The starting design is a 64-residue minibinder with three helices, all of which meet its target, adenylate kinase isoenzyme F38B2.4 from Chalcidoidea.

Target sequence: MKTVWIIGGPGCGKGTQCDRIIKNYGFVHLSSGDLLRDEVASGSPRGAELQELMSKGLFVPTDVVLSLIKERIEKAKAENPDTKGVLIDGYPRELEQGLQFEKDVCPVDLIIFFDVKNETLISRLLGRAAAAAVKRADDNEETIKKRIEIFNEKNGKIVEHYKDKCLRINAEGAVDAIFDQVSQALDKLLAS

Starting binder sequence: RRRRRFRFDELFDRFLLLLFQFDFSDDAEDRAEERLRRLAKNNGGYIYEDDFFEIIEFFFVNGR

Folding the sequences together gives this model.
């Protein structure tokens, strides 16, 4: 079973690419946001802890996220022992999380980084906000720039440390052209 | 117990870090910000801390 991390900034289009990977390769998709939301919705003691952390403005402990990931991987392998890969989406968000994942779960086999220029991300995210008709353009742009800044700061350390496993894909272009590069990398990964 | 209130500007960096840490979708981030800014606008630029976290939790749970 191969382990793939998907990394990309806000507005990069990674969701569309993840959907295509799942459809064409049948990887198990683990979204850290979905895992956290499902745990909160379950009413478990761990879900209550996450709600309390959020109500106090505290960060999610890495061991909690990793436990959710490990449990979901084990469940997926039990449901389909022939699964060829796991797609980890939204984790790691910083270098220490990646190091801890490899220590506690398994080594990463491939990191796909959807690389988009800041200007393009801003334009895409402003377009989304305008379509929703929910806020003034200057407020939106300030928020968007800060979201991108947080991502770039954290992601830069991940990509630097993992450069030998990281495939940087220019995600400025058409969805099909981006997925062609993704498919080529995954075909190569699964042949090894 | 006295409810704490802040100007939304004072909570803005905390807002962004929480959304990042809990891996909000882009759409959920946009909707949460809009709701918080609107609530603050309707309350003289202020928002109660408990309302702030309640709204963030709401859009987290409902923001796949």
């Amino acid at each position: 079973m191969k382990t793939v991390w998907i990394i990309g900034g806000p507005g990069c289009g990674k969701g569309t690419q993840c959907d295509r990977i799942i459809k064409n390769y049948g990887f198990v998709h683990l979204s850290s946001g979905d895992l956290l939301r499902d745990e909160v919705a379950s009413g478990s003691p761990r879900g209550a802890e996450l709600q309390e952390l959020m109500s106090k403005g505290l960060f999610v402990p890495t061991d909690v996220v990793l436990s959710l990931i490990k449990e979901r991987i084990e469940k997926a392998k039990a449901e389909n022992p022939d699964t060829k890969g796991v797609l980890i989406d939204g984790y790691p968000r910083e270098l220490e999380q990646g190091l801890q994942f490899e220590k506690d779960v398994c080594p990463v086999d491939l990191i796909i980084f959807f690389d988009v220029k800041n200007e393009t991300l801003i334009s895409r995210l402003l377009g989304r906000a305008a379509a929703a008709a929910v806020k003034r353009a200057d407020d939106n742009e300030e928020t968007i720039k800060k979201r991108i800044e947080i991502f770039n700061e954290k992601n830069g350390k991940i990509v630097e440390h993992y450069k030998d496993k990281c495939l940087r894909i220019n995600a400025e272009g058409a969805v099909d052209a981006i997925f062609d590069q993704v498919s080529q990398a995954l075909d190569k990964l699964l042949a090894s | 117990r006295r409810r704490r209130r802040f100007r939304f500007d004072e909570l803005f960096d905390r807002f962004l870090l929480l959304l990042f840490q809990f891996d909000f979708s882009d759409d959920a981030e946009d909707r949460a910000e809009e709701r918080l800014r609107r609530l603050a606008k309707n309350n003289g630029g202020y928002i109660y801390e408990d309302d702030f976290f309640e709204i963030i939790e709401f859009f987290f749970v409902n923001g796949r």

The binder's first helix lays mostly hydrophobic side chains between target Phe59 and Ile150. Its acidic second helix faces target Arg128 and Arg147, and its third rests against the target helix carrying Met54. All structures and binding effects here are inferred by computation, not observed in experiments.

Each round makes one or more substitutions in the working design, the best binder so far, and compares the variant with it.

## Round 1: R14L

Binder Arg14 hydrogen-bonds to the backbone of target Lys56, so what happens with R14L? The variant ranks lower. Leucine packs against target Gly57 but has no side-chain donor, and the new packing probably fails to make up for the polar group it replaces.

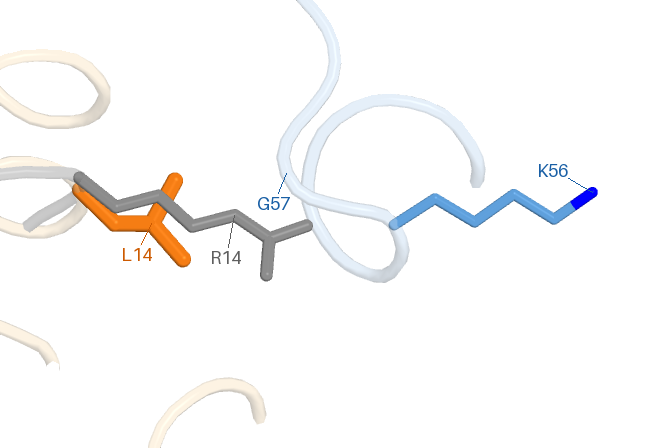
R14L beside target Lys56 and Gly57, with the old side chain in gray, the new one in orange and target residues in blue. The close-ups each come from a single predicted structure, whose polar contacts are dashed; only those that persist from model to model count as bonds in the text.

## Round 2: F53Y

What does F53Y do to a ring that lies across target Ser55, Lys56 and Gly57? Predicted affinity holds about level. Tyrosine covers the same residues and its hydroxyl finds no partner, which suggests that either ring serves. The working design keeps phenylalanine.

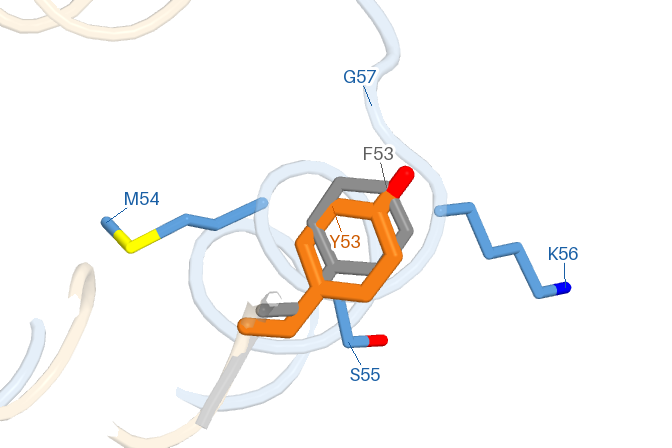
F53Y with target Met54, Ser55, Lys56 and Gly57.

## Round 3: V61Y

Binder Val61 only grazes target Arg37 and Val40. How does the larger side chain of V61Y fare? It brings a large predicted loss, and the binder can no longer be placed reliably. The ring may be too bulky here, though no dependable contacts are available to confirm that.

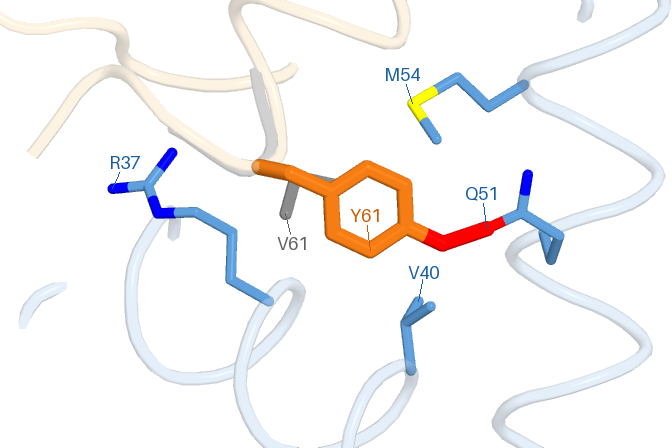
V61Y near target Arg37, Val40, Gln51 and Met54.

## Round 4: R14K, L17F, F22Y

Binder Arg14 bonds to the backbone of target Lys56, Leu17 rests on target Phe59, and Phe22 on target Met54 and Val60. What comes of R14K, L17F and F22Y together? The variant scores about the same and is not kept.

Lys14 gives up the hydrogen bond, while Phe17 adds packing on target Leu58 and Tyr22 bonds to the backbones of target Met54 and Leu58. Gains and losses may be cancelling.

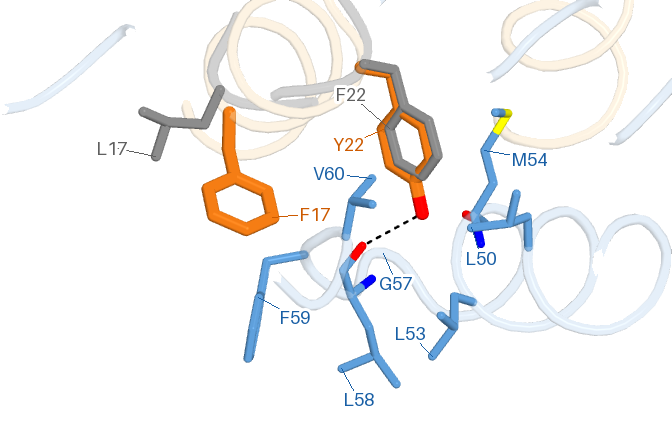
F22Y and L17F among target Met54, Leu58, Phe59 and Val60.

## Round 5: D23S

From the loop after the first helix, binder Asp23 hydrogen-bonds to target Ser32 and the backbone of Gly33. Can the serine of D23S do that job? Predicted affinity falls sharply, and the modelled pose becomes uncertain. Serine is shorter and uncharged, so it probably cannot replace a carboxylate at the start of a target helix, where negative charge is often favorable.

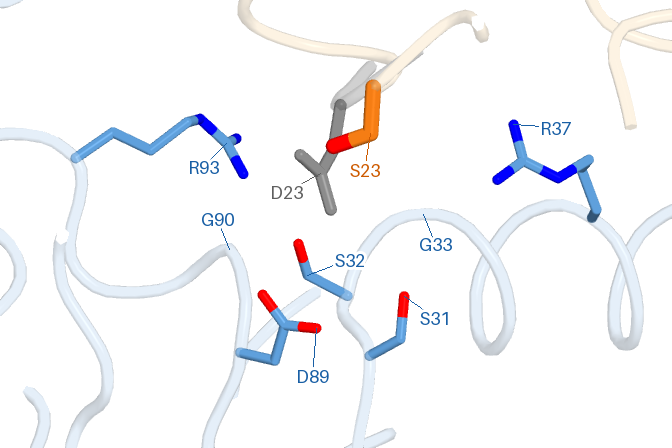
D23S near target Ser32, Gly33, Asp89 and Arg93.

## Round 6: L18Q

What follows when L18Q puts a polar side chain where binder Leu18 packs on target Gly57? The variant scores below the working design, with no trustworthy pose. Glycine leaves the target's backbone open to close packing, and a nonpolar side chain may cover it better.

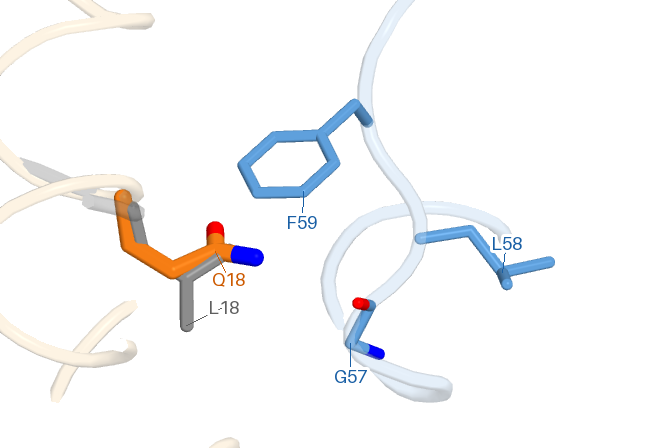
L18Q beside target Gly57, Leu58 and Phe59.

## Round 7: F20Y

Binder Phe20 packs against target Arg93, Ile150 and Lys154, and its backbone bonds to that arginine. What does the hydroxyl of F20Y change? Predicted affinity rises, and this becomes the working design.

Tyrosine keeps the packing and adds hydrogen bonds to target Asn155 and the backbone of Arg93. Binder Asp23 also gains a salt bridge to target Arg93. The likely benefit is a ring that fills the same space while also satisfying polar groups around it.

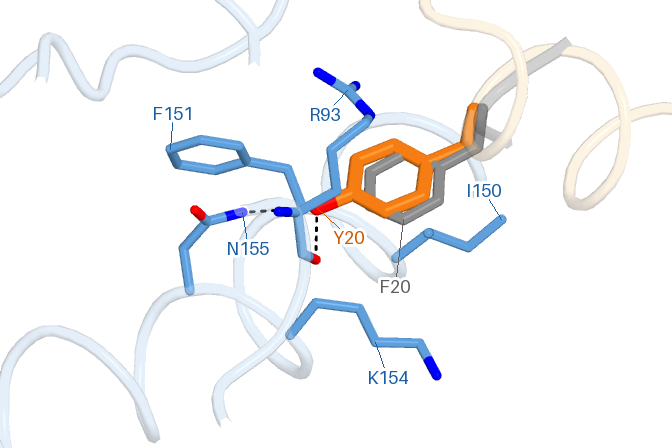
F20Y with target Arg93, Ile150, Phe151, Lys154 and Asn155.

## Round 8: Y20K

How does Y20K perform in place of the tyrosine that engages target Arg93, Ile150, Lys154 and Asn155? It ranks far lower, and no reliable binding arrangement emerges. Lysine removes the flat packing surface and would bring a positive charge between two basic target residues, both plausible costs.

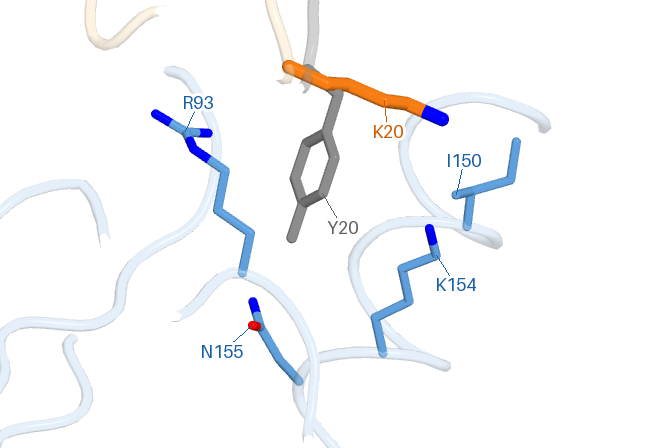
Y20K near target Arg93, Ile150, Lys154 and Asn155.

## Round 9: I56T, E57H, F60S

Binder Ile56, Glu57 and Phe60 all touch target Met54. Glu57 also bonds to target Gln51, and Phe60 packs on target Leu36 and Arg37. What do I56T, E57H and F60S do together? The result is a large predicted loss.

His57 keeps the hydrogen bond, but Thr56 hardly reaches the methionine and Ser60 packs on it alone. Binder Asp23 also loses its bonds to target Ser32 and Gly33. Thinner hydrophobic cover is a likely cause, though no single substitution can be blamed.

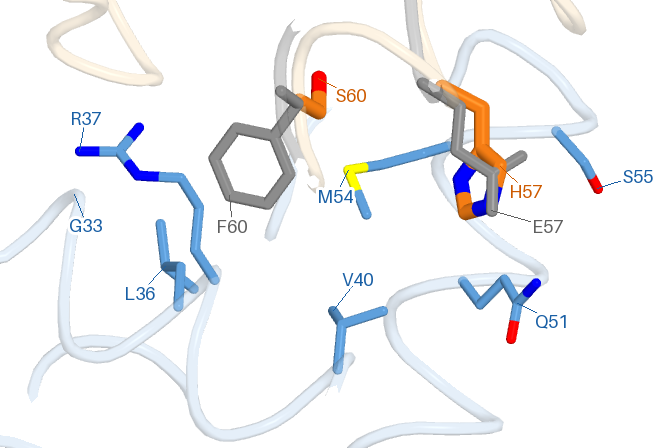
F60S and E57H near target Leu36, Arg37, Gln51 and Met54.

## Round 10: E29A

Binder Glu29 packs against target Arg147 and forms a salt bridge with it. What happens when E29A trims it to a methyl group? Predicted affinity rises substantially, and the working design takes on Ala29.

Alanine only brushes the arginine, while binder Asp30 and Glu33 gain hydrogen bonds to target Asn140. The contacts do not fully explain so large a gain. Perhaps removing one of several closely spaced acids lets the second helix settle better.

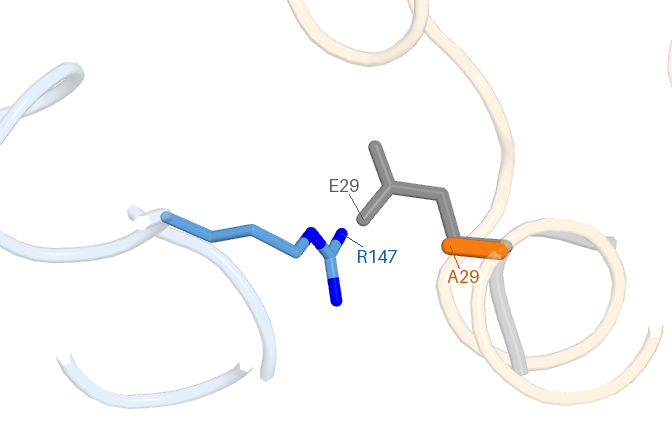
E29A beside target Arg147.

## Round 11: F12K, F22T, F53Y

Binder Phe12 lies on target Thr143 and Lys146, Phe22 on target Met54 and Val60, and Phe53 on target Ser55 through Gly57. Where do F12K, F22T and F53Y leave the design? It ranks lower.

Lys12 trades its packing for a salt bridge with target Glu142, and Thr22 just skims target Gly33. Since F53Y alone made little difference earlier, the two lost rings are the likelier cause.

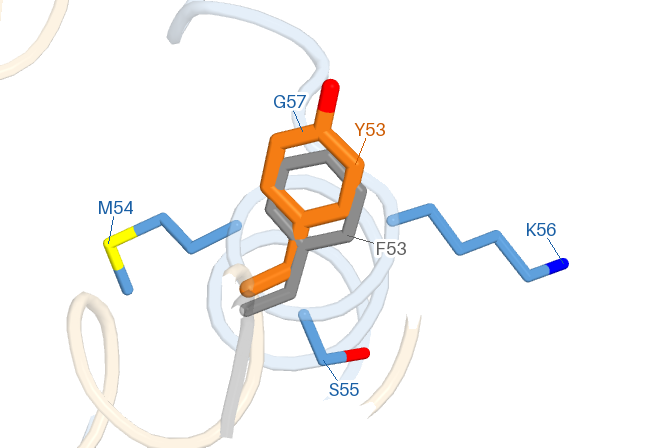
F53Y with target Met54, Ser55, Lys56 and Gly57.

## Round 12: E33H

Binder Glu33 hydrogen-bonds to target Asn140 and Thr143 and packs on target Ala137. What is the effect of E33H? The variant scores far below the working design. Histidine only packs on the threonine, and binder Asp30 loses its own bond to target Asn140. This small polar network seems to prefer a carboxylate at position 33.

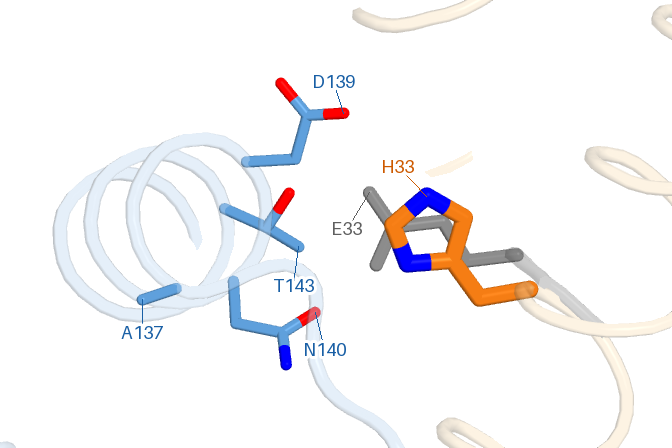
E33H near target Ala137, Asp139, Asn140 and Thr143.

## Round 13: L17I, Y20W, I56L

Binder Leu17 touches target Phe59, Tyr20 occupies the site between target Arg93 and Asn155, and Ile56 lightly meets target Met54. Do L17I, Y20W and I56L shift the ranking? It is essentially unchanged, so the working design stays.

Both aliphatic swaps preserve their contacts. Trp20 keeps the bonds to target Arg93 and adds packing on Phe151, which may offset the lost bond to Asn155.

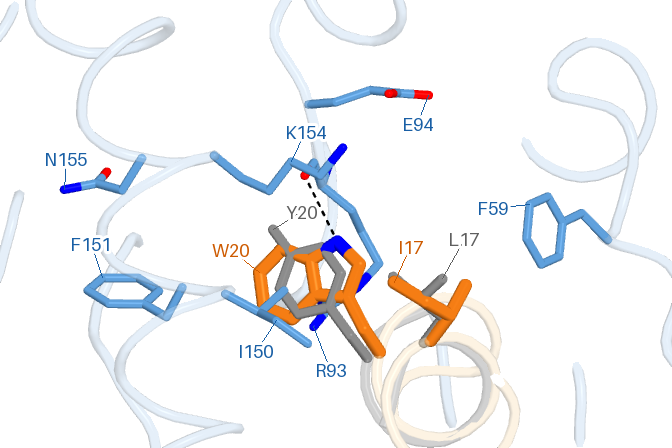
Y20W and L17I with target Phe59, Arg93, Ile150, Phe151 and Asn155.

## Round 14: F12S, L17I, F60Y

What about F12S, L17I and F60Y, where the old side chains pack on target Thr143 and Lys146, on Phe59, and on Leu36, Arg37 and Met54, respectively? Predicted affinity falls steeply.

Ser12 makes only faint contact, and Tyr60 gains a bond to the backbone of target Gly33 but leaves Leu36. Binder Tyr20 loses its bond to target Asn155. Ile17 still meets target Phe59, so suspicion falls on the other two substitutions, whose effects cannot be separated.

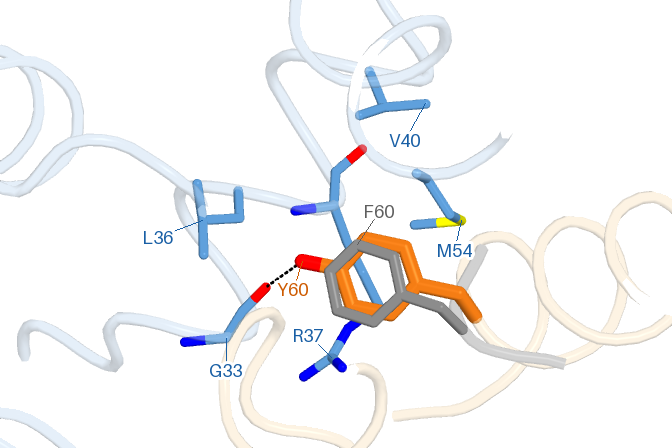
F60Y near target Gly33, Leu36, Arg37 and Met54.

## Round 15: Y20S

Binder Tyr20 both packs and hydrogen-bonds around target Arg93. Is the small hydroxyl side chain of Y20S enough? The substitution gives a large predicted loss. Only the bond from the binder's backbone to the arginine survives at this position. With phenylalanine, tyrosine and tryptophan all accommodated, the site appears to need an aromatic ring first and a polar group second.

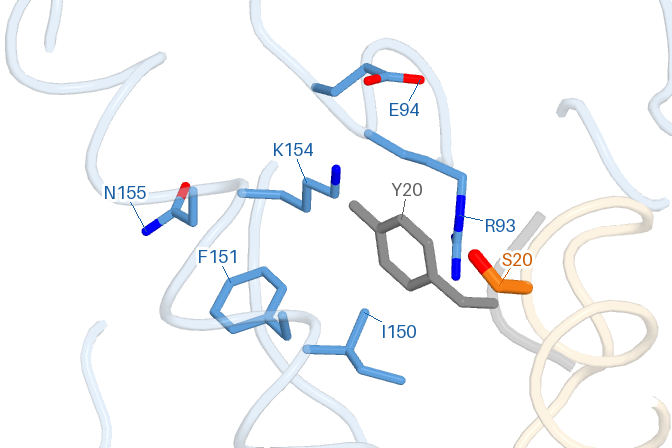
Y20S among target Arg93, Ile150, Lys154 and Asn155.

## Round 16: D26E, E33W, R37Y

Binder Asp26 bonds to the backbone of target Gly11 and pairs with target Arg128 and Arg147. Binder Glu33 bonds to target Asn140 and Thr143, and binder Arg37 pairs with target Asp139. How do D26E, E33W and R37Y fare?

The variant ranks far lower and has no dependable pose. Lengthening one charged side chain and replacing two with rings probably disrupts the second helix's polar contacts, but each share is unknown.

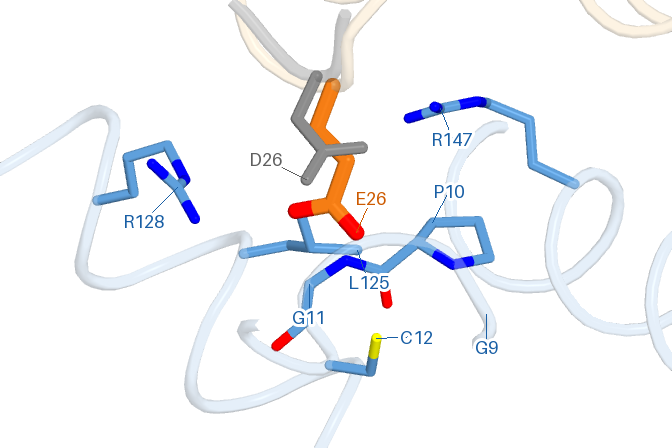
D26E, with the variant laid onto the earlier design's pose, near target Pro10, Gly11, Arg128 and Arg147.

## Round 17: F15Y

Binder Phe15 makes only glancing contact with target Thr143, so does F15Y matter? Predicted affinity falls. Tyr15 has no lasting target contact, while binder Asp26 loses its salt bridge to target Arg128 and Asp30 its bond to target Asn140. The effect may be indirect, as the local contacts do not explain it.

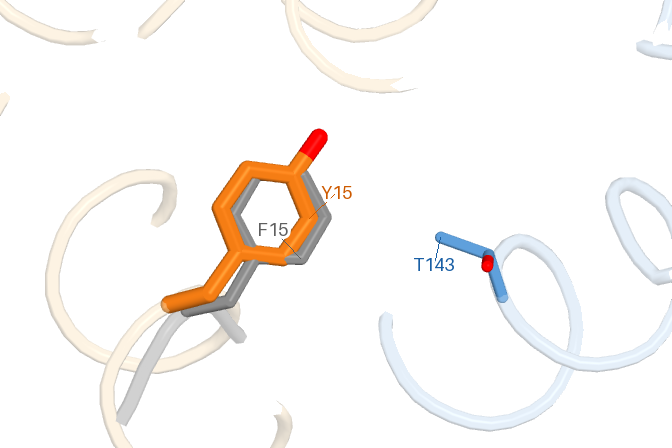
F15Y beside target Thr143.

## Round 18: F22W, E33D, G63D

Binder Phe22 packs on target Met54 and Val60, Glu33 bonds to target Asn140 and Thr143, and the backbone of Gly63 bonds to target Arg37. What do F22W, E33D and G63D produce? The variant scores above the working design, and all three are kept.

Trp22 extends the packing to target Leu50, Leu53 and Phe59 and bonds to the backbone of Leu58. Asp33 retains the bond to target Thr143, and Asp63 forms a salt bridge with target Arg37. Both the fuller pocket and the new charge pair could contribute, but neither was tested alone.

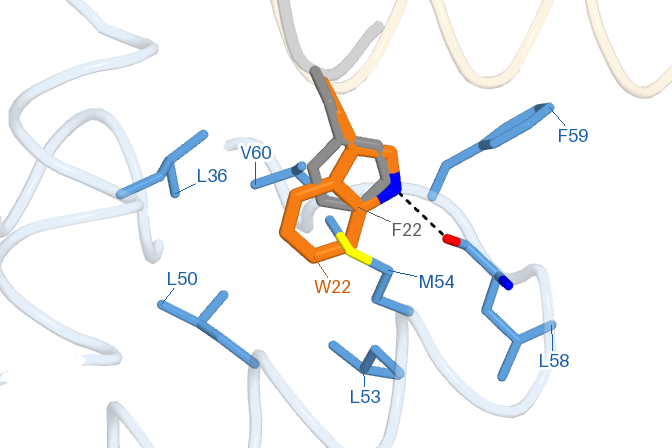
F22W among target Leu50, Leu53, Met54, Leu58, Phe59 and Val60.

## What the predictions favor

The best design overall carries F20Y, E29A, F22W, E33D and G63D. It ranks far higher than the start, with a confidently predicted interface.

Final binder sequence: RRRRRFRFDELFDRFLLLLYQWDFSDDAADRADERLRRLAKNNGGYIYEDDFFEIIEFFFVNDR

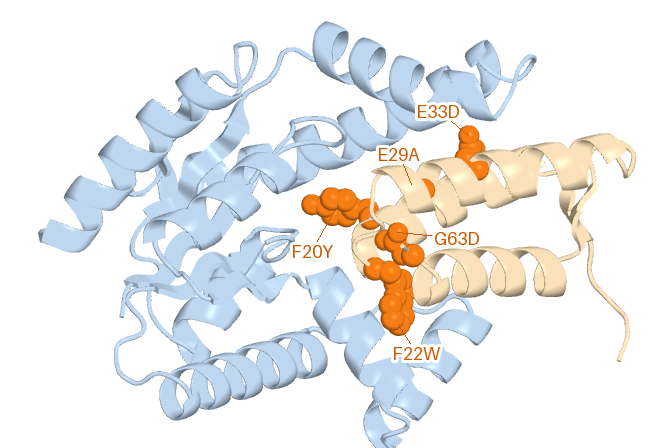
The final complex, with the target in pale blue, the binder in pale orange and side chains that differ from the start as orange spheres.

The predictions favor aromatic rings at two central binder positions. Position 20 suits tyrosine, or possibly tryptophan, between target Arg93, Ile150 and Lys154. Position 22 accommodates tryptophan in the hydrophobic pocket around target Met54 and Val60. Leu18 and the phenylalanines at 12 and 60 look worth keeping, although the evidence for those rings comes from combined substitutions. Positions 17 and 53 tolerate similar side chains.

The favored polar contacts are mostly acidic: binder Asp23 by target Ser32 and Arg93, Asp26 by target Arg128 and Arg147, a carboxylate at 33 by target Thr143, and Asp63 by target Arg37. Yet position 29 does much better as alanine than as glutamate, so a modelled salt bridge is not automatically an asset.

The predictions argue against small or positive side chains at 20, serine at 23, histidine at 33 and leucine at 14. They also disfavor tyrosine at 15 and 61, even though the original residues there scarcely reach the target.